Substitutions in an antibody Fv against a PqqD family protein

The target is a PqqD family protein from Priestia: MKQFIRNQDMEAVQLDSEWVILNTEAYTVTKINELGGCCWSLLENPCTIPSLIKSLQTDYHIEDELSFEDMESFLSELIKYGLIDYAN

The starting Fv, numbered sequentially along each chain, is: VH: QVQLVQSGAEVKKPGSSVKVSCKASGGTLSDYVISWVRQAPGQGLEYLGYIVLINGFARYNQKFKGRVTITADKSTSTAYMELSSLRSEDTAVYYCARGGGIGTLDWGFDYWGQGTMVTVSS VL: DVVMTQSPLSLPVTLGQPASISCRSSQSNGKFNILAYLYWFQQRPGQSPRRLIYKVSNRDSGVPDRFSGSGSGTDFTLKISRVEAEDVGVYYCMQDLQNRFTFGQGTKLEIK

A model of the two together, with the target as the first chain:
Amino acid sequence: MKQFIRNQDMEAVQLDSEWVILNTEAYTVTKINELGGCCWSLLENPCTIPSLIKSLQTDYHIEDELSFEDMESFLSELIKYGLIDYAN
Amino acid sequence: QVQLVQSGAEVKKPGSSVKVSCKASGGTLSDYVISWVRQAPGQGLEYLGYIVLINGFARYNQKFKGRVTITADKSTSTAYMELSSLRSEDTAVYYCARGGGIGTLDWGFDYWGQGTMVTVSS
Amino acid sequence: DVVMTQSPLSLPVTLGQPASISCRSSQSNGKFNILAYLYWFQQRPGQSPRRLIYKVSNRDSGVPDRFSGSGSGTDFTLKISRVEAEDVGVYYCMQDLQNRFTFGQGTKLEIK
């Protein structure tokens, strides 16, 4: 089961409900929405997609139905942009 | 006040290369993230890539990967864009513009060069 | 990849009347999103582009207050409250998504 973790050399600031992530090596700025920012916070430690969904529901009280496919797509974009990587 | 001054017009044959310069002035070296944008006659704007002048980090539009090279000479605060294997559809005005990188709060293309016409004809 | 779609592509306007240009991003709009910044540029005939609006709704210095930007998510609008003769030109939106820049096709504004 694939695990994901956020990369080093990131600085993050939460502004209102949005997150701004600075990659100081790649010189990029990435803005993500509130729910995406919750994922970013959880990825301080290695996580699987099922564990992320569970943590959003239990720790952030998200009642919405969260799709494995939506999470997978989002994490794939974060890998593409160099913000996270596989932990295993 | 930031100013961007580009090199003069070029006429090139298919298969050759062109290198356009963009000299930045009126700021500090850390103020210069230089982006390149082109515009074919009667067409819209198309992004090519950028460079951070202070350290030479460059990033490219995937469409032009392998044909575009963006470099810098920080001692003269000058960015260069080189396009290789020229074709007639590369005929365009090439602009440099400031912005689009980490370290600026005012994102995206606030100062533009005067443009450099590159004509590719046989 | 992201496509920015402007509407209309041609905009004839009577002098003194309002004008409105829309810009839509093709990026996905799900529960988890990477967000974009949106910009507007004006290109007068024979000139370099000039930035009008940065980060959706902020006017640049020296831009007349008849220009305003709005929008969120994937849908954005540039409005001109009263069109003047000097407003003739092509207007472009541009999306900045993680330092990946994409221009719309342009909207040609003309006085009819």

All structures and binding changes here are computed predictions, unconfirmed by measurement.

Problem. Does the candidate with heavy Y50F and light I34T/L35F show enhanced predicted affinity over the starting design?

Solution. No, greatly diminished. Originally, heavy Y50 hydrogen-bonds to the backbone of target Y27, light I34 rests against target I32, E77, L78 and Y81, and light L35 lies along target E18 and K31 to N33. The candidate cannot be placed reliably, so its contacts are unknown. Losing a hydroxyl, putting polarity in a largely nonpolar patch and adding bulk could each contribute.

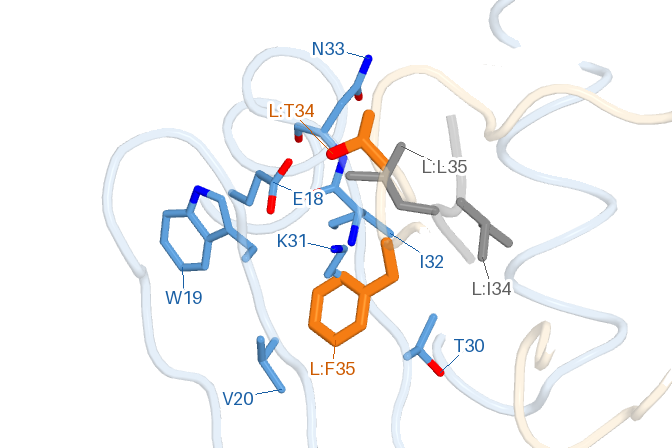
Light I34T/L35F, laid onto the earlier pose near target E18, K31 and I32, with old side chains gray, new ones orange and target residues blue. Dashes in these pictures mark polar contacts in a single prediction; a bond that most other predictions lack is treated as absent in the text.

Problem. Tell me whether light N33H/I34N/A36E gains or loses predicted affinity.

Solution. It loses affinity. Light H33 reaches target F74 and E77 but gives up the backbone hydrogen bonds to target N33. Light N34 bonds to the backbone of target K31 but leaves target L78 and Y81, and light E36 finds no lasting partner. The light K31 salt bridge to target D64 also goes, suggesting that CDR-L1 settles into a poorer fit.

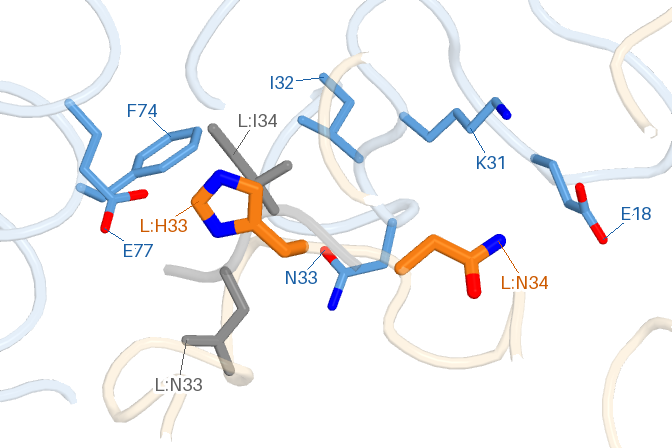
Light N33H/I34N near target K31, N33, F74 and E77, with the old binder laid onto the new pose.

Problem. Is light G30V expected to strengthen binding?

Solution. No, binding gets weaker. Both residues only graze target N33, so their own contacts explain little. Elsewhere some packing is gained, while light N99 loses its hydrogen bond to the backbone of target V29. Glycine may permit a loop shape that branched valine resists.

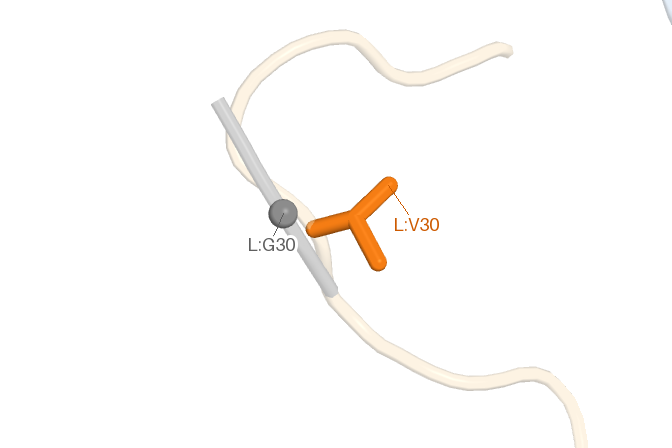
Light G30V, with no target residue near enough to draw.

Problem. Could you tell me whether light N33Q/L35G tends to improve or spoil modelled binding?

Solution. It tends to improve it, and this becomes the best design so far. Light Q33 keeps the backbone hydrogen bonds to target N33 and now also packs against it. Light G35 sheds the leucine's packing but retains the backbone bond to target K31, which needs no side chain. Nearby, light I34 gains target F74. Neither substitution can be credited separately.

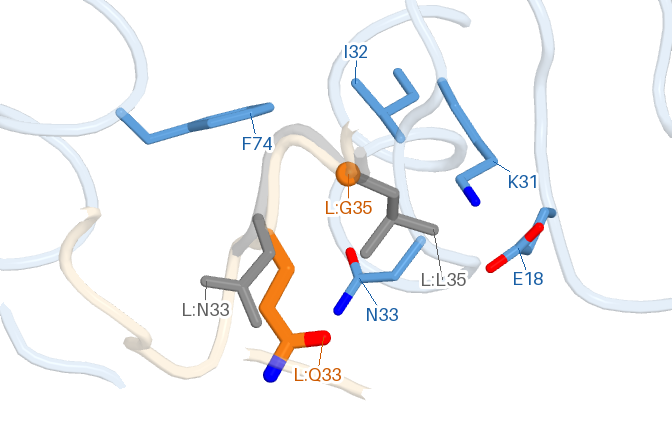
Light N33Q/L35G beside target E18, K31, I32, N33 and F74.

Problem. For predicted binding, is heavy S30R with light K31R/A36T an upgrade or a downgrade?

Solution. Neither; it is a sideways move and is not kept. Heavy position 30 stays at the fringe of target Y27. Light R31 trades a hydrogen bond to the backbone of target E65 for a salt bridge with target D64. Light T36 adds a backbone hydrogen bond to target K31, while light I34 loses target L78. These changes may cancel.

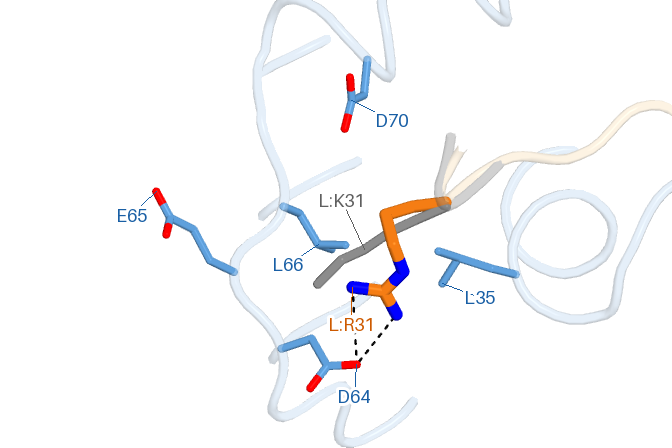
Light K31R near target D64, E65 and D70.

Problem. Which direction does computed binding move with heavy W107F?

Solution. Nowhere; it stays flat, so tryptophan remains. In CDR-H3, tryptophan touches target V29, whereas the smaller phenylalanine ring lies along target Y27, T28 and V29. Either aromatic seems adequate, and touching more residues need not help.

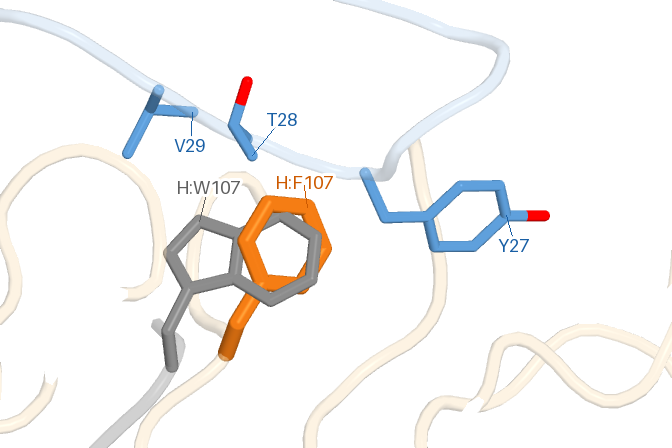
Heavy W107F beside target Y27, T28 and V29.

Problem. Does heavy V33E with light Y37F show enhanced predicted affinity over the best design so far?

Solution. No, sharply diminished. Heavy V33 in CDR-H1 packs against target Y27, which glutamate hardly reaches. Light F37 keeps target K31 but exchanges target V29 for E18 and V20, and heavy Y50 and N55 lose their hydrogen bonds to the target backbone. A charge beside the aromatic ring may unsettle the pose, though the missing hydroxyl could matter too.

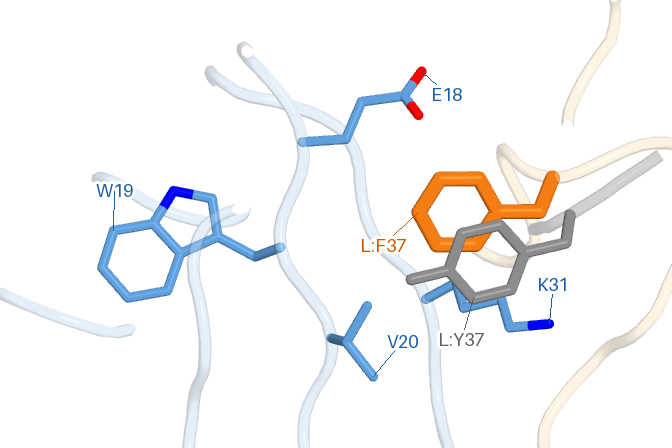
Light Y37F near target E18, V20 and K31, with the old binder laid onto the new pose.

Problem. Tell me whether light F32L/Q98L gains or loses modelled affinity.

Solution. It loses a great deal. Light F32 normally occupies a mostly hydrophobic pocket formed by target L35, C39, L56, D70, M71 and F74, while light Q98 in CDR-L3 hydrogen-bonds to target T30. No dependable structure emerges for this candidate. Leucine may underfill the pocket, and its side chain cannot replace the glutamine's bond.

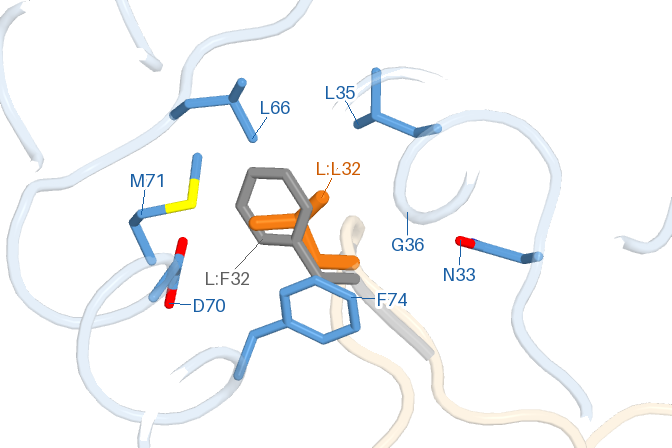
Light F32L with target L35, D70, M71 and F74.

Problem. Is heavy W107F with light G35L/L97I predicted to strengthen binding?

Solution. Yes, it strengthens binding, and all three substitutions carry forward. The restored light L35 again covers target E18, K31, I32 and N33. Heavy F107 spans target Y27 to V29, and light I97 touches target Y81 as leucine did. Since heavy W107F alone is neutral, the recovered packing is a plausible cause, but it is not isolated.

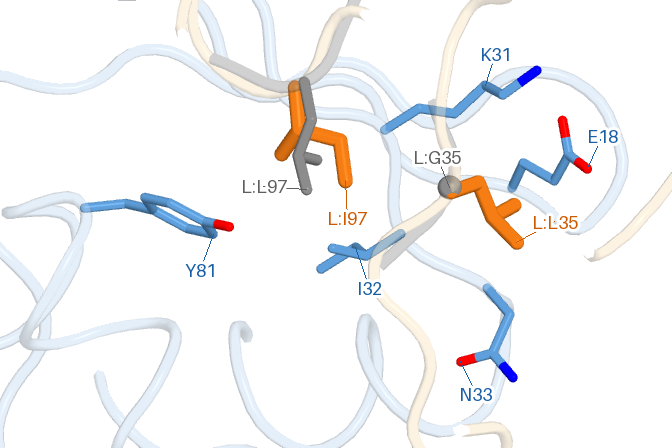
Light G35L/L97I with target E18, K31, I32, N33 and Y81.

Problem. Would you say that heavy V33W with light F32Y/Q33S tends to improve or spoil predicted binding?

Solution. It tends to spoil it. Despite its size, heavy W33 makes little contact with target Y27, and heavy F107 loses that residue too. Light Y32 stays in the pocket but no longer reaches target L56, perhaps because its hydroxyl suits the nonpolar lining poorly. Light S33 keeps the backbone bonds to target N33 without the glutamine's packing.

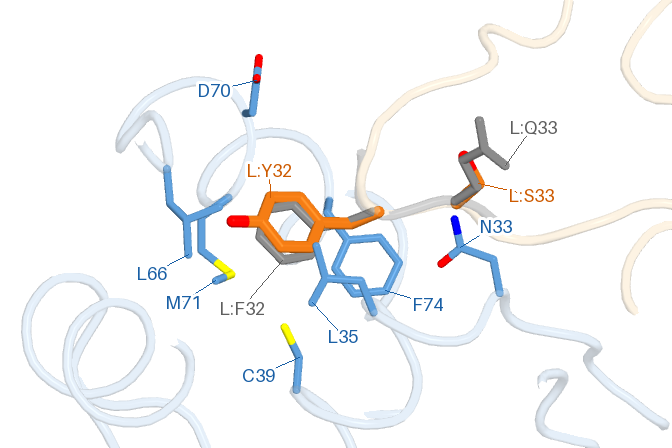
Light F32Y/Q33S among target N33, L35, C39, M71 and F74.

Problem. For modelled binding, is heavy F57V an upgrade or a downgrade?

Solution. Neither, and phenylalanine stays. At this CDR-H2 position, valine keeps target A26 and lets go of target E25. The large ring apparently adds little against this target loop.

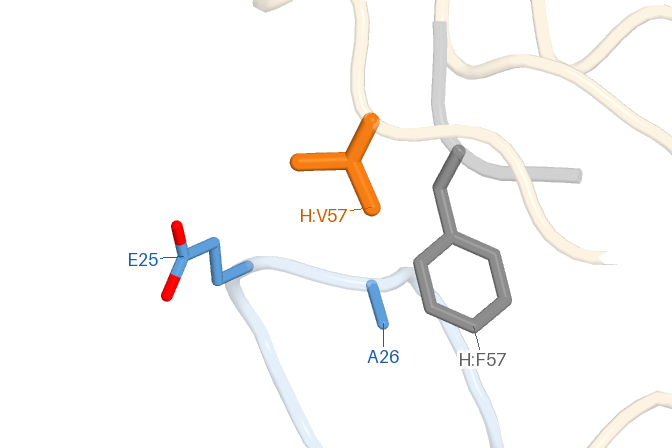
Heavy F57V beside target E25 and A26.

Problem. Which direction does predicted binding move with light L35W/Q98I?

Solution. Downward. Light W35 meets the same residues as leucine, but its neighbour, light I34, loses target E77, L78 and Y81, possibly through crowding. Light I98 preserves the packing yet cannot make the glutamine's hydrogen bonds to target T28 and T30. Light R100 also comes close to target K80, where like charges may repel.

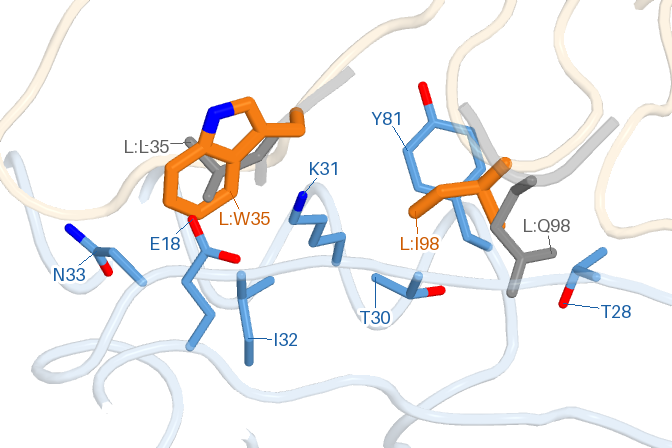
Light L35W/Q98I with target E18, T28, T30, K31 and Y81.

Problem. Does heavy I102F/F107D with light R100L show enhanced computed affinity?

Solution. No, diminished. Heavy F102 extends its reach from target L22 and Y27 to N23, T24 and V29 as well. However, heavy D107 abandons the ring's contacts with target Y27 to V29, and light L100 loses the arginine's hydrogen bond to the backbone of target K80. Those losses probably outweigh the added packing.

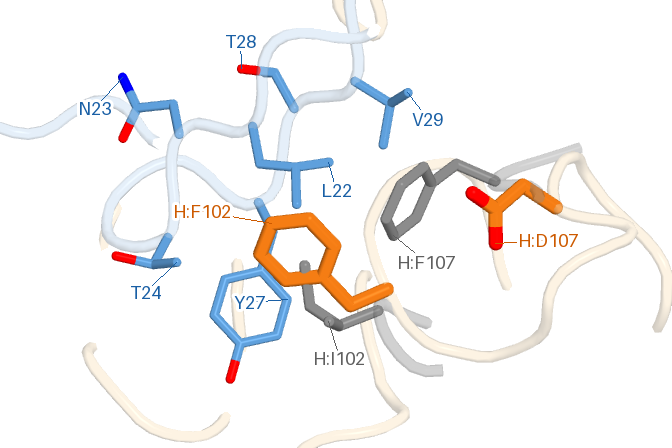
Heavy I102F/F107D near target L22, T24, Y27 and V29.

Problem. Tell me whether heavy V33L gains or loses predicted affinity.

Solution. Neither; affinity is about unchanged, and valine stays. Both side chains rest on target Y27, suggesting that a modest aliphatic group suffices here.

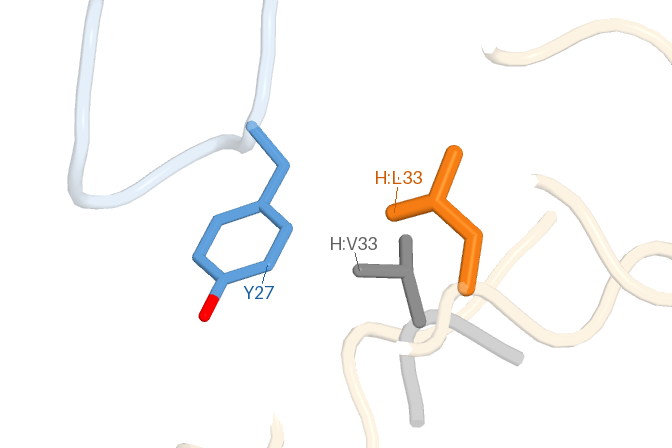
Heavy V33L beside target Y27.

Problem. Is light Q33R expected to strengthen binding?

Solution. Yes, and it joins the best design so far. Arginine retains the backbone hydrogen bonds to target N33 but loses the packing there. Elsewhere, heavy I54 gains target Y27 and light Q98 bonds to the backbone of target Y81, while light I34 loses target I32 and F74. These contacts do not clearly explain the gain. Positive charge may suit this acidic target, although no salt bridge from the arginine appears.

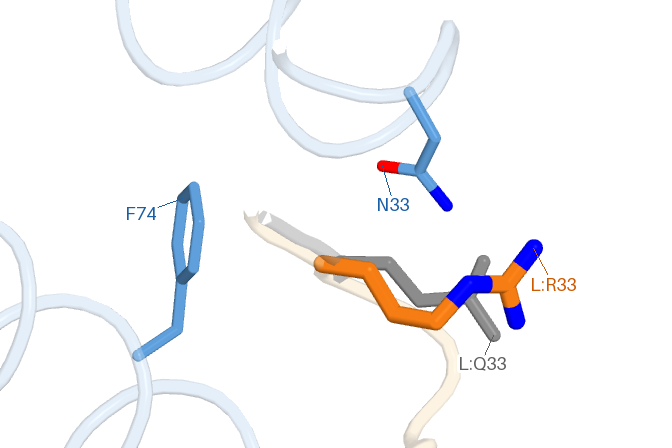
Light Q33R near target N33 and F74.

Problem. Could you tell me whether heavy I102W with light F32Y/Q98L tends to improve or spoil modelled binding?

Solution. It tends to spoil it badly. Heavy W102 adds target T24 and V29, but heavy I54 loses target Y27. Light Y32 again misses target L56, and light L98 offers only packing where glutamine hydrogen-bonds to target T30 and Y81. Both light substitutions appear in earlier weakened candidates, which casts suspicion on them without separating their effects.

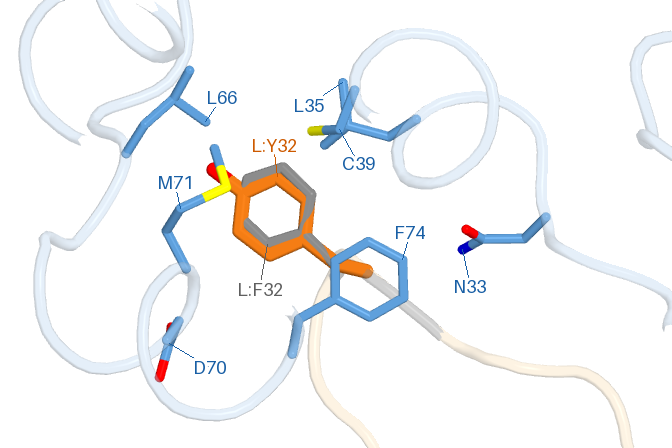
Light F32Y among target L35, C39, D70, M71 and F74.

The best design overall carries heavy W107F and light N33R/L97I, and is predicted to bind far better than the start: VH: QVQLVQSGAEVKKPGSSVKVSCKASGGTLSDYVISWVRQAPGQGLEYLGYIVLINGFARYNQKFKGRVTITADKSTSTAYMELSSLRSEDTAVYYCARGGGIGTLDFGFDYWGQGTMVTVSS VL: DVVMTQSPLSLPVTLGQPASISCRSSQSNGKFRILAYLYWFQQRPGQSPRRLIYKVSNRDSGVPDRFSGSGSGTDFTLKISRVEAEDVGVYYCMQDIQNRFTFGQGTKLEIK

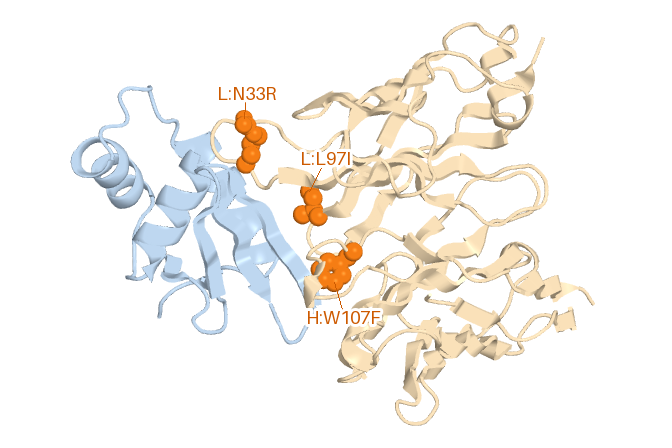
The final complex, with the target pale blue, the binder pale orange and side chains that differ from the start as orange spheres.

What, then, does this target want? The predictions favor an interface built around CDR-L1. Light F32 fills the pocket between target helices, light I34 supplies a hydrophobic side chain against target L78 and Y81, and light positions 33 and 35 pair their backbones with target N33 and K31. Arginine outperforms glutamine at light 33, the only gain traced to a single substitution. Leucine occupies light 35 in the best design, though glycine is tolerated, and light 30 prefers glycine to valine.

In CDR-L3, they favor glutamine at light 98 to hydrogen-bond with target T30, with light I97 and R100 against target Y81. Around target Y27 to V29, they favor valine or leucine at heavy 33 and an aromatic ring at heavy 107, while heavy 57 can be smaller.

They disfavor replacing light F32 or Q98, polar residues at light 34, bulky aromatics at light 35 or heavy 102, and acidic residues at heavy 33 or 107. Each of these warnings comes from combined substitutions, so the blame at any one position remains an inference.